# Fitting a minibinder to a GFA family protein

A tyrosine stands on a strand of this GFA family protein from Hyphomicrobiales, just beyond a pair of arginines. It belongs to a site that mixes aromatic rings with acidic loops.

The target sequence: MDADRDVALNSPAAKERVASCGCGNLKVTLRGDPADVYICSCQSCQQKSGGAFTYAAIFSTADAVISGEHRGWRRRGESGRWIDHHFCPTCGYSVFFYGEGFGDDLIGITVGSLSDQDFHKPRRIYWASRRHRWLELPADIPMIDTQ

The starting minibinder, 75 residues long: DFERLKRELRENENSDLLLAELELFERVYRILLRRARREAKTPKGRKSRRRLRRFYRRFYRRFENGKGPFFLPVQ

Structure prediction before any mutation:
């Protein structure tokens, strides 16, 4: 058997994903896999999402193309670091964000904007201690409660 | 290199956040390095190498100053 011939099967194409606001005017087209995926349950992240946590993915800006109008709103947290949230001015939905340490290299994506129930599970959960008490999170995901 | 830095952080108490920062930095660095290698022989190669050097310097500046997290957008 020629194992080299079997291993030379087609490699999967790089995935392309589109994060979108509710009305479709703001989109971010993404290539490949995220560098990181996380959940944060701090109060700010609950307020911003309007739910139990923020579920987010970090990509390289080299793999992201933004299209459509957006406005930014910057907030500093208890740690002193800012996050610059970007949302559709028409429908209000937040789609992407920048963090203080991101420079020109990283972009954050709200995972809900991808509309993909099969998207990667979080690598870490931040501020799990501030989650709603009824919420049970997967035990195999590491939790960090520090800032 | 990254493995040595990770080992040093694991030996320190209360280093979980810094370790998470280093692991994220490592993943991003690999993405940028792959791009720089793909573009090495193209007109974009200088820009990719400059971007990689800037990213690396920013990490060291913040790491040496004890500022963290570098990349984690948590509040």
């Amino acid at each position: 058997m020629d194992a080299d011939r079997d291993v030379a099967l087609n490699s999967p194409a790089a995935k392309e994903r589109v994060a979108s606001c509710g009305c479709g005017n703001l989109k971010v087209t993404l290539r490949g896999d995220p560098a990181d995926v996380y959940i944060c349950s701090c109060q700010s992240c609950q307020q911003k999402s309007g739910g139990a946590f923020t579920y987010a993915a970090i990509f390289s800006t080299a793999d992201a193309v933004i299209s459509g109008e957006h406005r930014g709103w910057r907030r500093r947290g208890e740690s002193g670091r800012w996050i610059d949230h970007h949302f559709c001015p028409t429908c209000g939905y937040s789609v992407f964000f920048y963090g203080e340490g991101f420079g020109d290299d990283l972009i954050g994506i709200t995972v809900g904007s991808l509309s993909d129930q099969d998207f990667h599970k979080p690598r870490r959960i931040y501020w799990a201690s501030r989650r709603h008490r009824w919420l049970e999170l997967p035990a195999d995901i590491p939790m960090i409660d520090t800032q | 290199d990254f493995e040595r830095l990770k080992r040093e952080l694991r030996e320190n108490e209360n280093s979980d956040l810094l370790l998470a920062e280093l692991e994220l930095f490592e993943r991003v660095y690999r993405i940028l390095l792959r791009r720089a290698r793909r573009e090495a022989k193209t007109p974009k190669g200088r820009k990719s190498r400059r971007r990689l050097r800037r990213f690396y310097r920013r990490f060291y500046r913040r790491f040496e100053n004890g500022k963290g997290p570098f990349f984690l957008p948590v509040q």

Every structure and binding effect described here is predicted by computer, not measured at the bench. The binder meets the target through helix 2, helix 3 and a tail loop. Each design adds mutations to the incumbent, the best binder so far, and they carry forward only if it takes the lead.

## The helical face

What does L24Y + R35W do? Predicted affinity falls. In the incumbent, Leu24 rests against the target's Ala35 and Asp36, and Arg35 against its Ala62. The bulky rings may fit poorly, but the variant has no reliable pose to inspect.

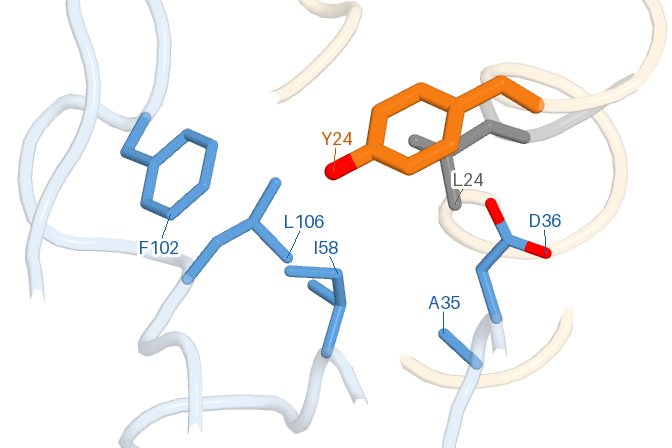
L24Y near target Ala35 and Asp36, with the old side chain gray, the new one orange and target residues blue. In every panel, a dashed line is a polar contact in that particular model; some don't hold up in repeat predictions, and the text doesn't count them.

How does A20V + R51W + F55D + F71W fare? It is strongly disfavored by the calculation, and its placement is uncertain. Binder Arg51 and Phe55 both meet target Asp105, so losing a salt bridge while adding an acid plausibly hurts. Ala20 and Phe71, which touch the target's Arg124 and Leu106, may also matter.

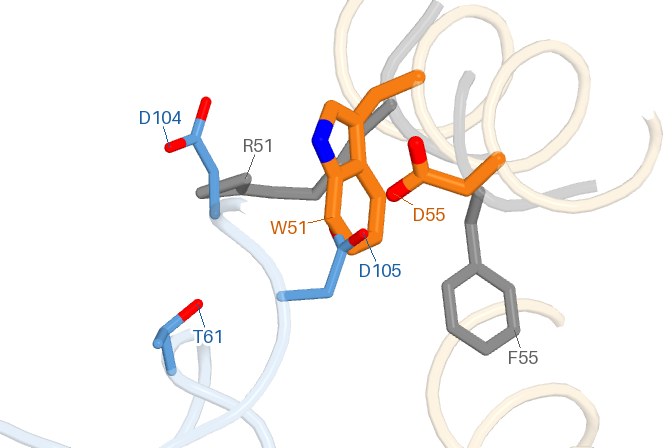
R51W + F55D laid onto the earlier pose, beside target Thr61, Asp104 and Asp105.

What about R27I + L32I? The pair underperforms in silico, with no dependable pose. Isoleucine cannot reproduce Arg27's salt bridge to target Asp36 or its hydrogen bond to the target's Ala35 backbone. Leu32 only grazes target Ser60.

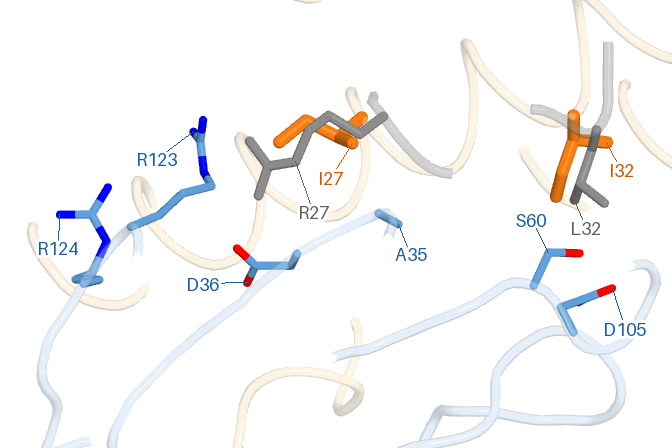
R27I + L32I with target Ala35, Asp36, Ser60 and Arg123.

## The tail's tip and the helices

Does F70H + V74K change anything? Predicted affinity holds about level. His70 gains a hydrogen bond to target Arg81, while Lys74 gives up valine's packing on target Cys40, Tyr126 and Gln147 and brings a like charge near that arginine. Gains and losses may cancel.

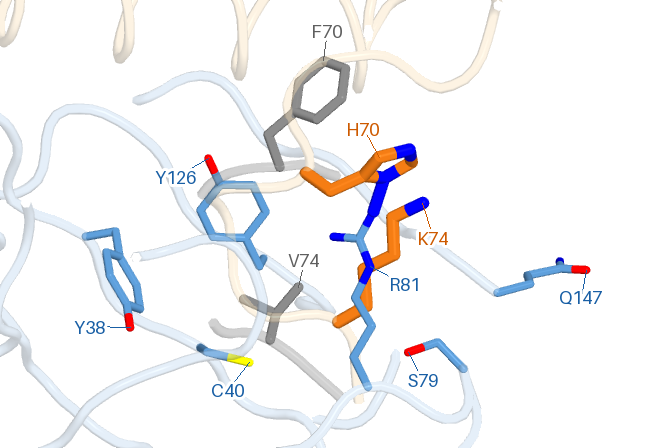
F70H + V74K with target Cys40, Ser79, Arg81 and Tyr126.

What follows from L24A + F55V? This design is predicted to bind more weakly. No clear pose emerges, but shorter side chains probably cover less of the target around Ala35, Asp36 and Asp105.

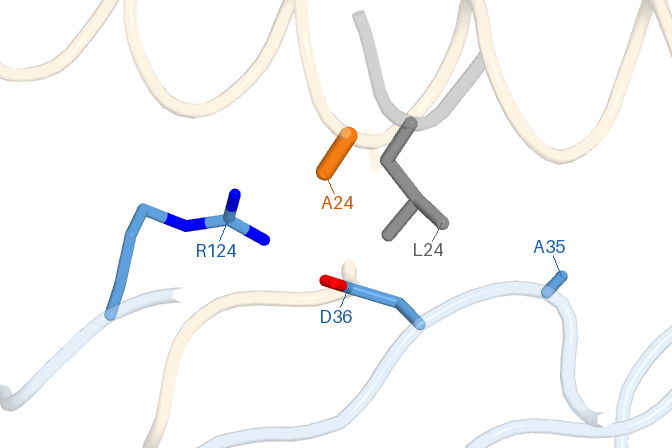
L24A beside target Ala35, Asp36 and Arg124.

And R27T + V28Q + P69T + Q75A? The predicted effect is negative, and the pose unresolved. Possible costs include Arg27's polar contacts, Val28's nonpolar contact with target Leu106, and Gln75's hydrogen bond to target Ser44.

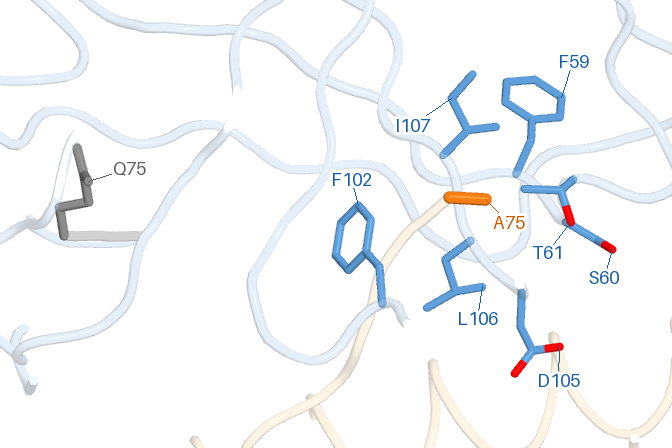
Q75A laid onto the earlier pose, with target Phe59, Phe102 and Leu106 among the residues drawn.

Where does R35K + R62E + V74P + Q75D land? It roughly ties the incumbent in silico. Lys35 keeps a positive charge and the contact with target Ala62. Pro74 moves onto target Ile83, and Asp75 hydrogen-bonds to target Glu78 and Ser79, suggesting an adaptable tip.

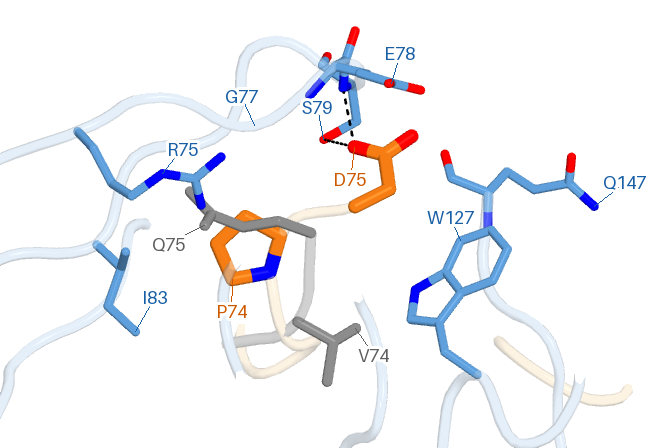
V74P + Q75D with target Glu78, Ser79, Ile83 and Trp127.

What happens with L24V + R27S? Predicted affinity is essentially unchanged. Val24 still touches target Asp36. Ser27 loses the salt bridge there but hydrogen-bonds to target Arg123, which arginine may have repelled. That bridge therefore looks replaceable.

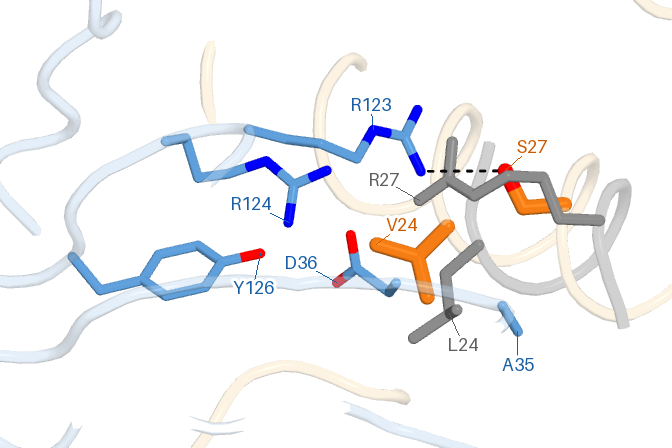
L24V + R27S with target Ala35, Asp36 and Arg123.

How about A20G + R54W? The calculation disfavors it and cannot place it securely. Glycine removes the methyl group resting on target Arg124 and tends to loosen helices. Arg54 only brushes target Asp104, though tryptophan's bulk could also contribute.

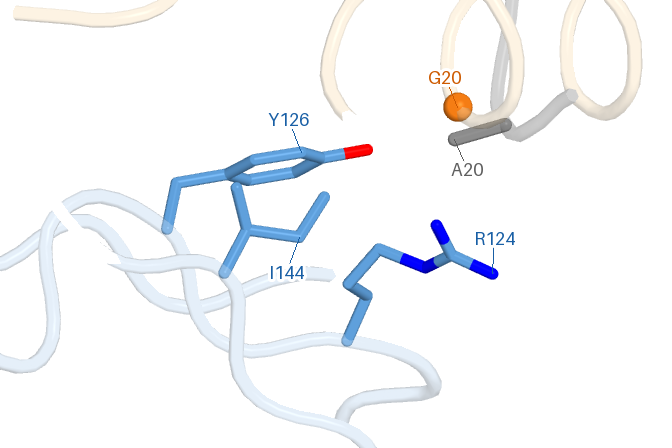
A20G near target Arg124, Tyr126 and Ile144.

What comes of D16N + R27I + R35Y + P69A? It underperforms in silico, without a trustworthy pose. Asp16 and Pro69 have little or no target contact, so suspicion falls on replacing the arginines that meet the target's Asp36 and Ala62.

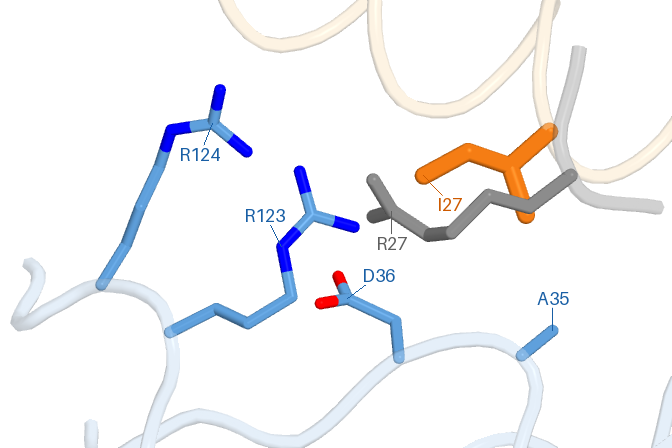
R27I with target Ala35, Asp36, Arg123 and Arg124.

## The middle of the tail

What does G68P + F71M bring? Predicted affinity rises, making this the new incumbent. Met71 lies against target Leu106 as phenylalanine did, Pro68 makes no steady contact, and binder Asp16 now meets target Ile144. The contacts explain little, though proline may stiffen the tail.

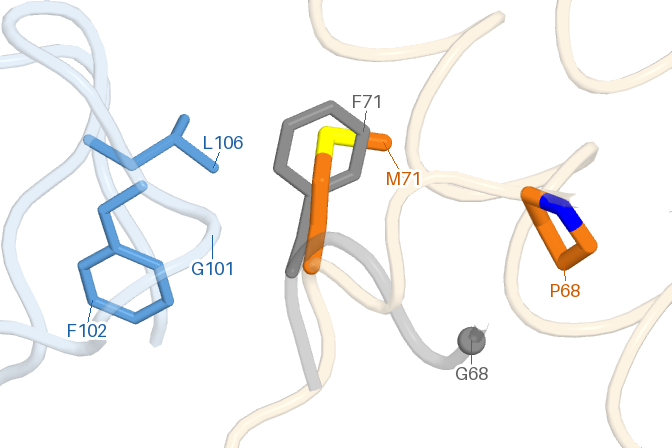
G68P + F71M with target Gly101, Phe102 and Leu106.

How does D16S + L72A compare? It is predicted to bind far more weakly. Ala72 loses leucine's packing against target Tyr126, Ser16 scarcely reaches target Ile144, and binder Glu23 loses its salt bridge to target Arg124. Uncovering the tyrosine ring is a likely cost, although neither mutation is tested alone.

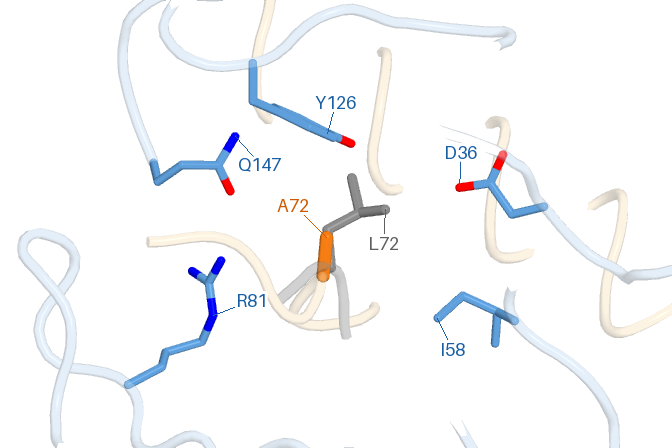
L72A with target Ile58, Arg81 and Tyr126.

## Along helix 2

What is the effect of R35Q + F59L? Predicted affinity falls. In this incumbent, Arg35 forms a salt bridge with target Asp63 and a hydrogen bond to the target's Ala62 backbone. Neutral glutamine keeps neither, which probably matters more than losing Phe59's faint contacts.

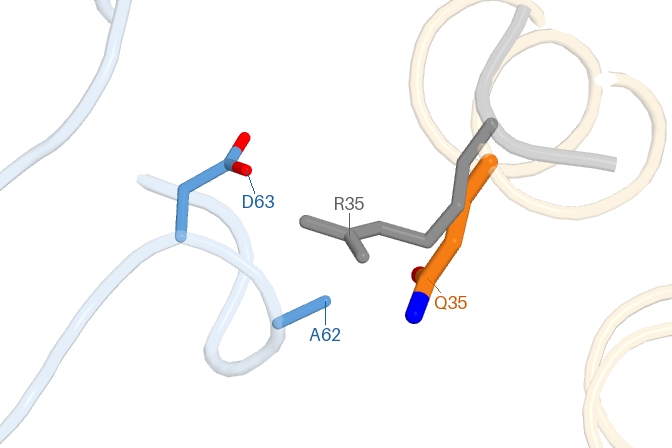
R35Q beside target Ala62 and Asp63.

And L24M + R35F? The predicted effect is strongly negative, with no settled pose. Phenylalanine offers that same target loop neither charge nor a side-chain hydrogen bond, and Met24 may disturb packing on target Ala35.

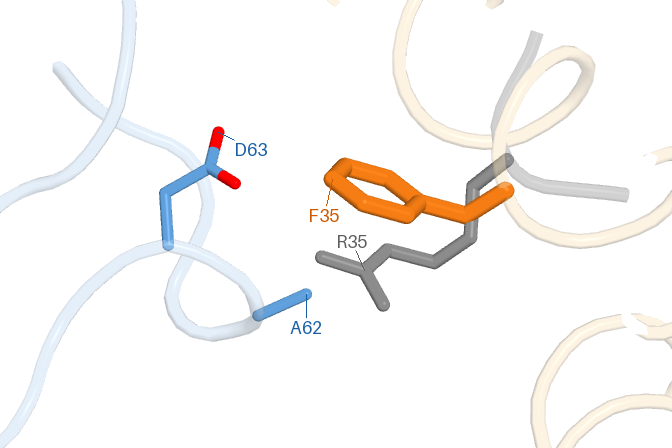
R35F beside target Ala62 and Asp63.

How does E23D + V28A + L32M + K41G do? It is favored by the calculation, and all four mutations carry forward. Glu23 pairs only with target Arg124, whereas the shorter Asp23 bridges to target Arg123 too. Met32 gains packing on target Asp105, Ala28 draws back from target Leu106, and Gly41 has no steady contact. The added salt bridge is one plausible contributor.

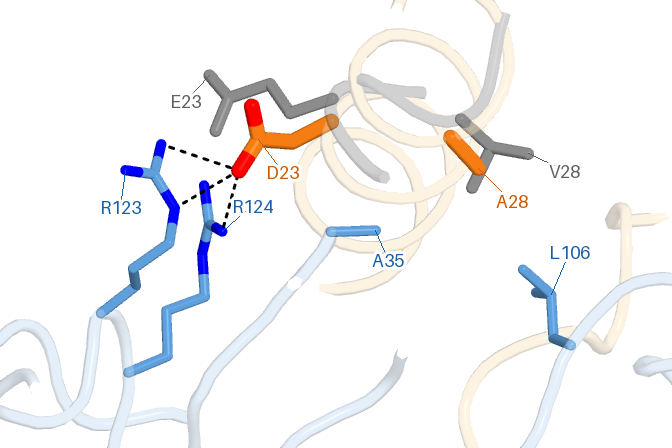
E23D + V28A with target Ala35, Leu106, Arg123 and Arg124.

## The tail against the strands

What does K67E + P73V do? It outperforms the incumbent in silico and replaces it. Pro73 sits against target Tyr38, Ile83, Phe97 and Phe102. In a shifted pose, Val73 instead takes over binder Val74's contacts with target Cys40 and Tyr126, adding a backbone hydrogen bond to target Gln147. Removing proline may let the tail reseat, though Glu67 could contribute without steady contact.

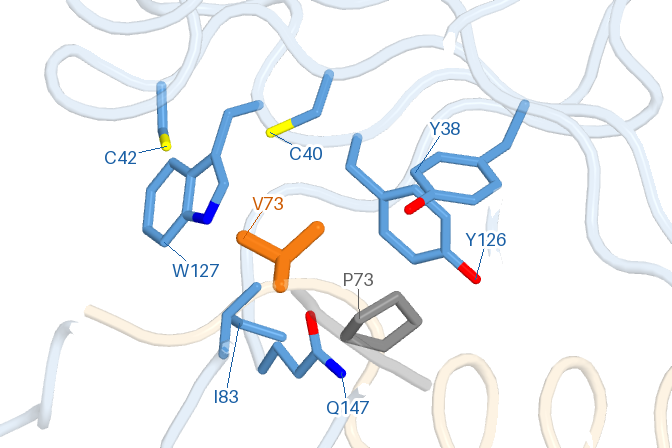
P73V with target Tyr38, Cys40, Tyr126 and Gln147.

## The whole interface

The best design carries E23D + V28A + L32M + K41G + K67E + G68P + F71M + P73V. It has a confidently modelled interface and is predicted to bind far more tightly than the start.

Its sequence: DFERLKRELRENENSDLLLAELDLFERAYRIMLRRARREAGTPKGRKSRRRLRRFYRRFYRRFENGEPPFMLVVQ

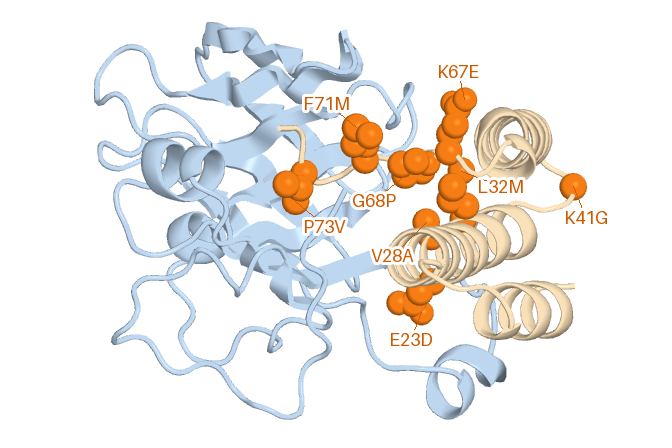
The final complex, with the target pale blue, the binder pale orange and side chains that differ from the start as orange spheres.

What does this target want? Mutations always come in groups here, so preferences at single positions are inferences. On helix 2, the predictions favor alanine at 20, aspartate at 23 facing target Arg123 and Arg124, and leucine or valine at 24. Position 27 accepts arginine or serine, while 35 prefers a positive charge near target Asp63. On helix 3, favored designs keep Arg51 and Phe55 against target Asp105.

In the tail, the predictions favor Pro68 with Met71, followed by nonpolar packing: Leu72, now on target Tyr38, Ile58 and Phe102, and Val73 on target Cys40 and Tyr126. The tip appears more tolerant. The calculation disfavors designs with aromatics or glutamine at 35, isoleucine or threonine at 27, aspartate or valine at 55, or alanine at 72.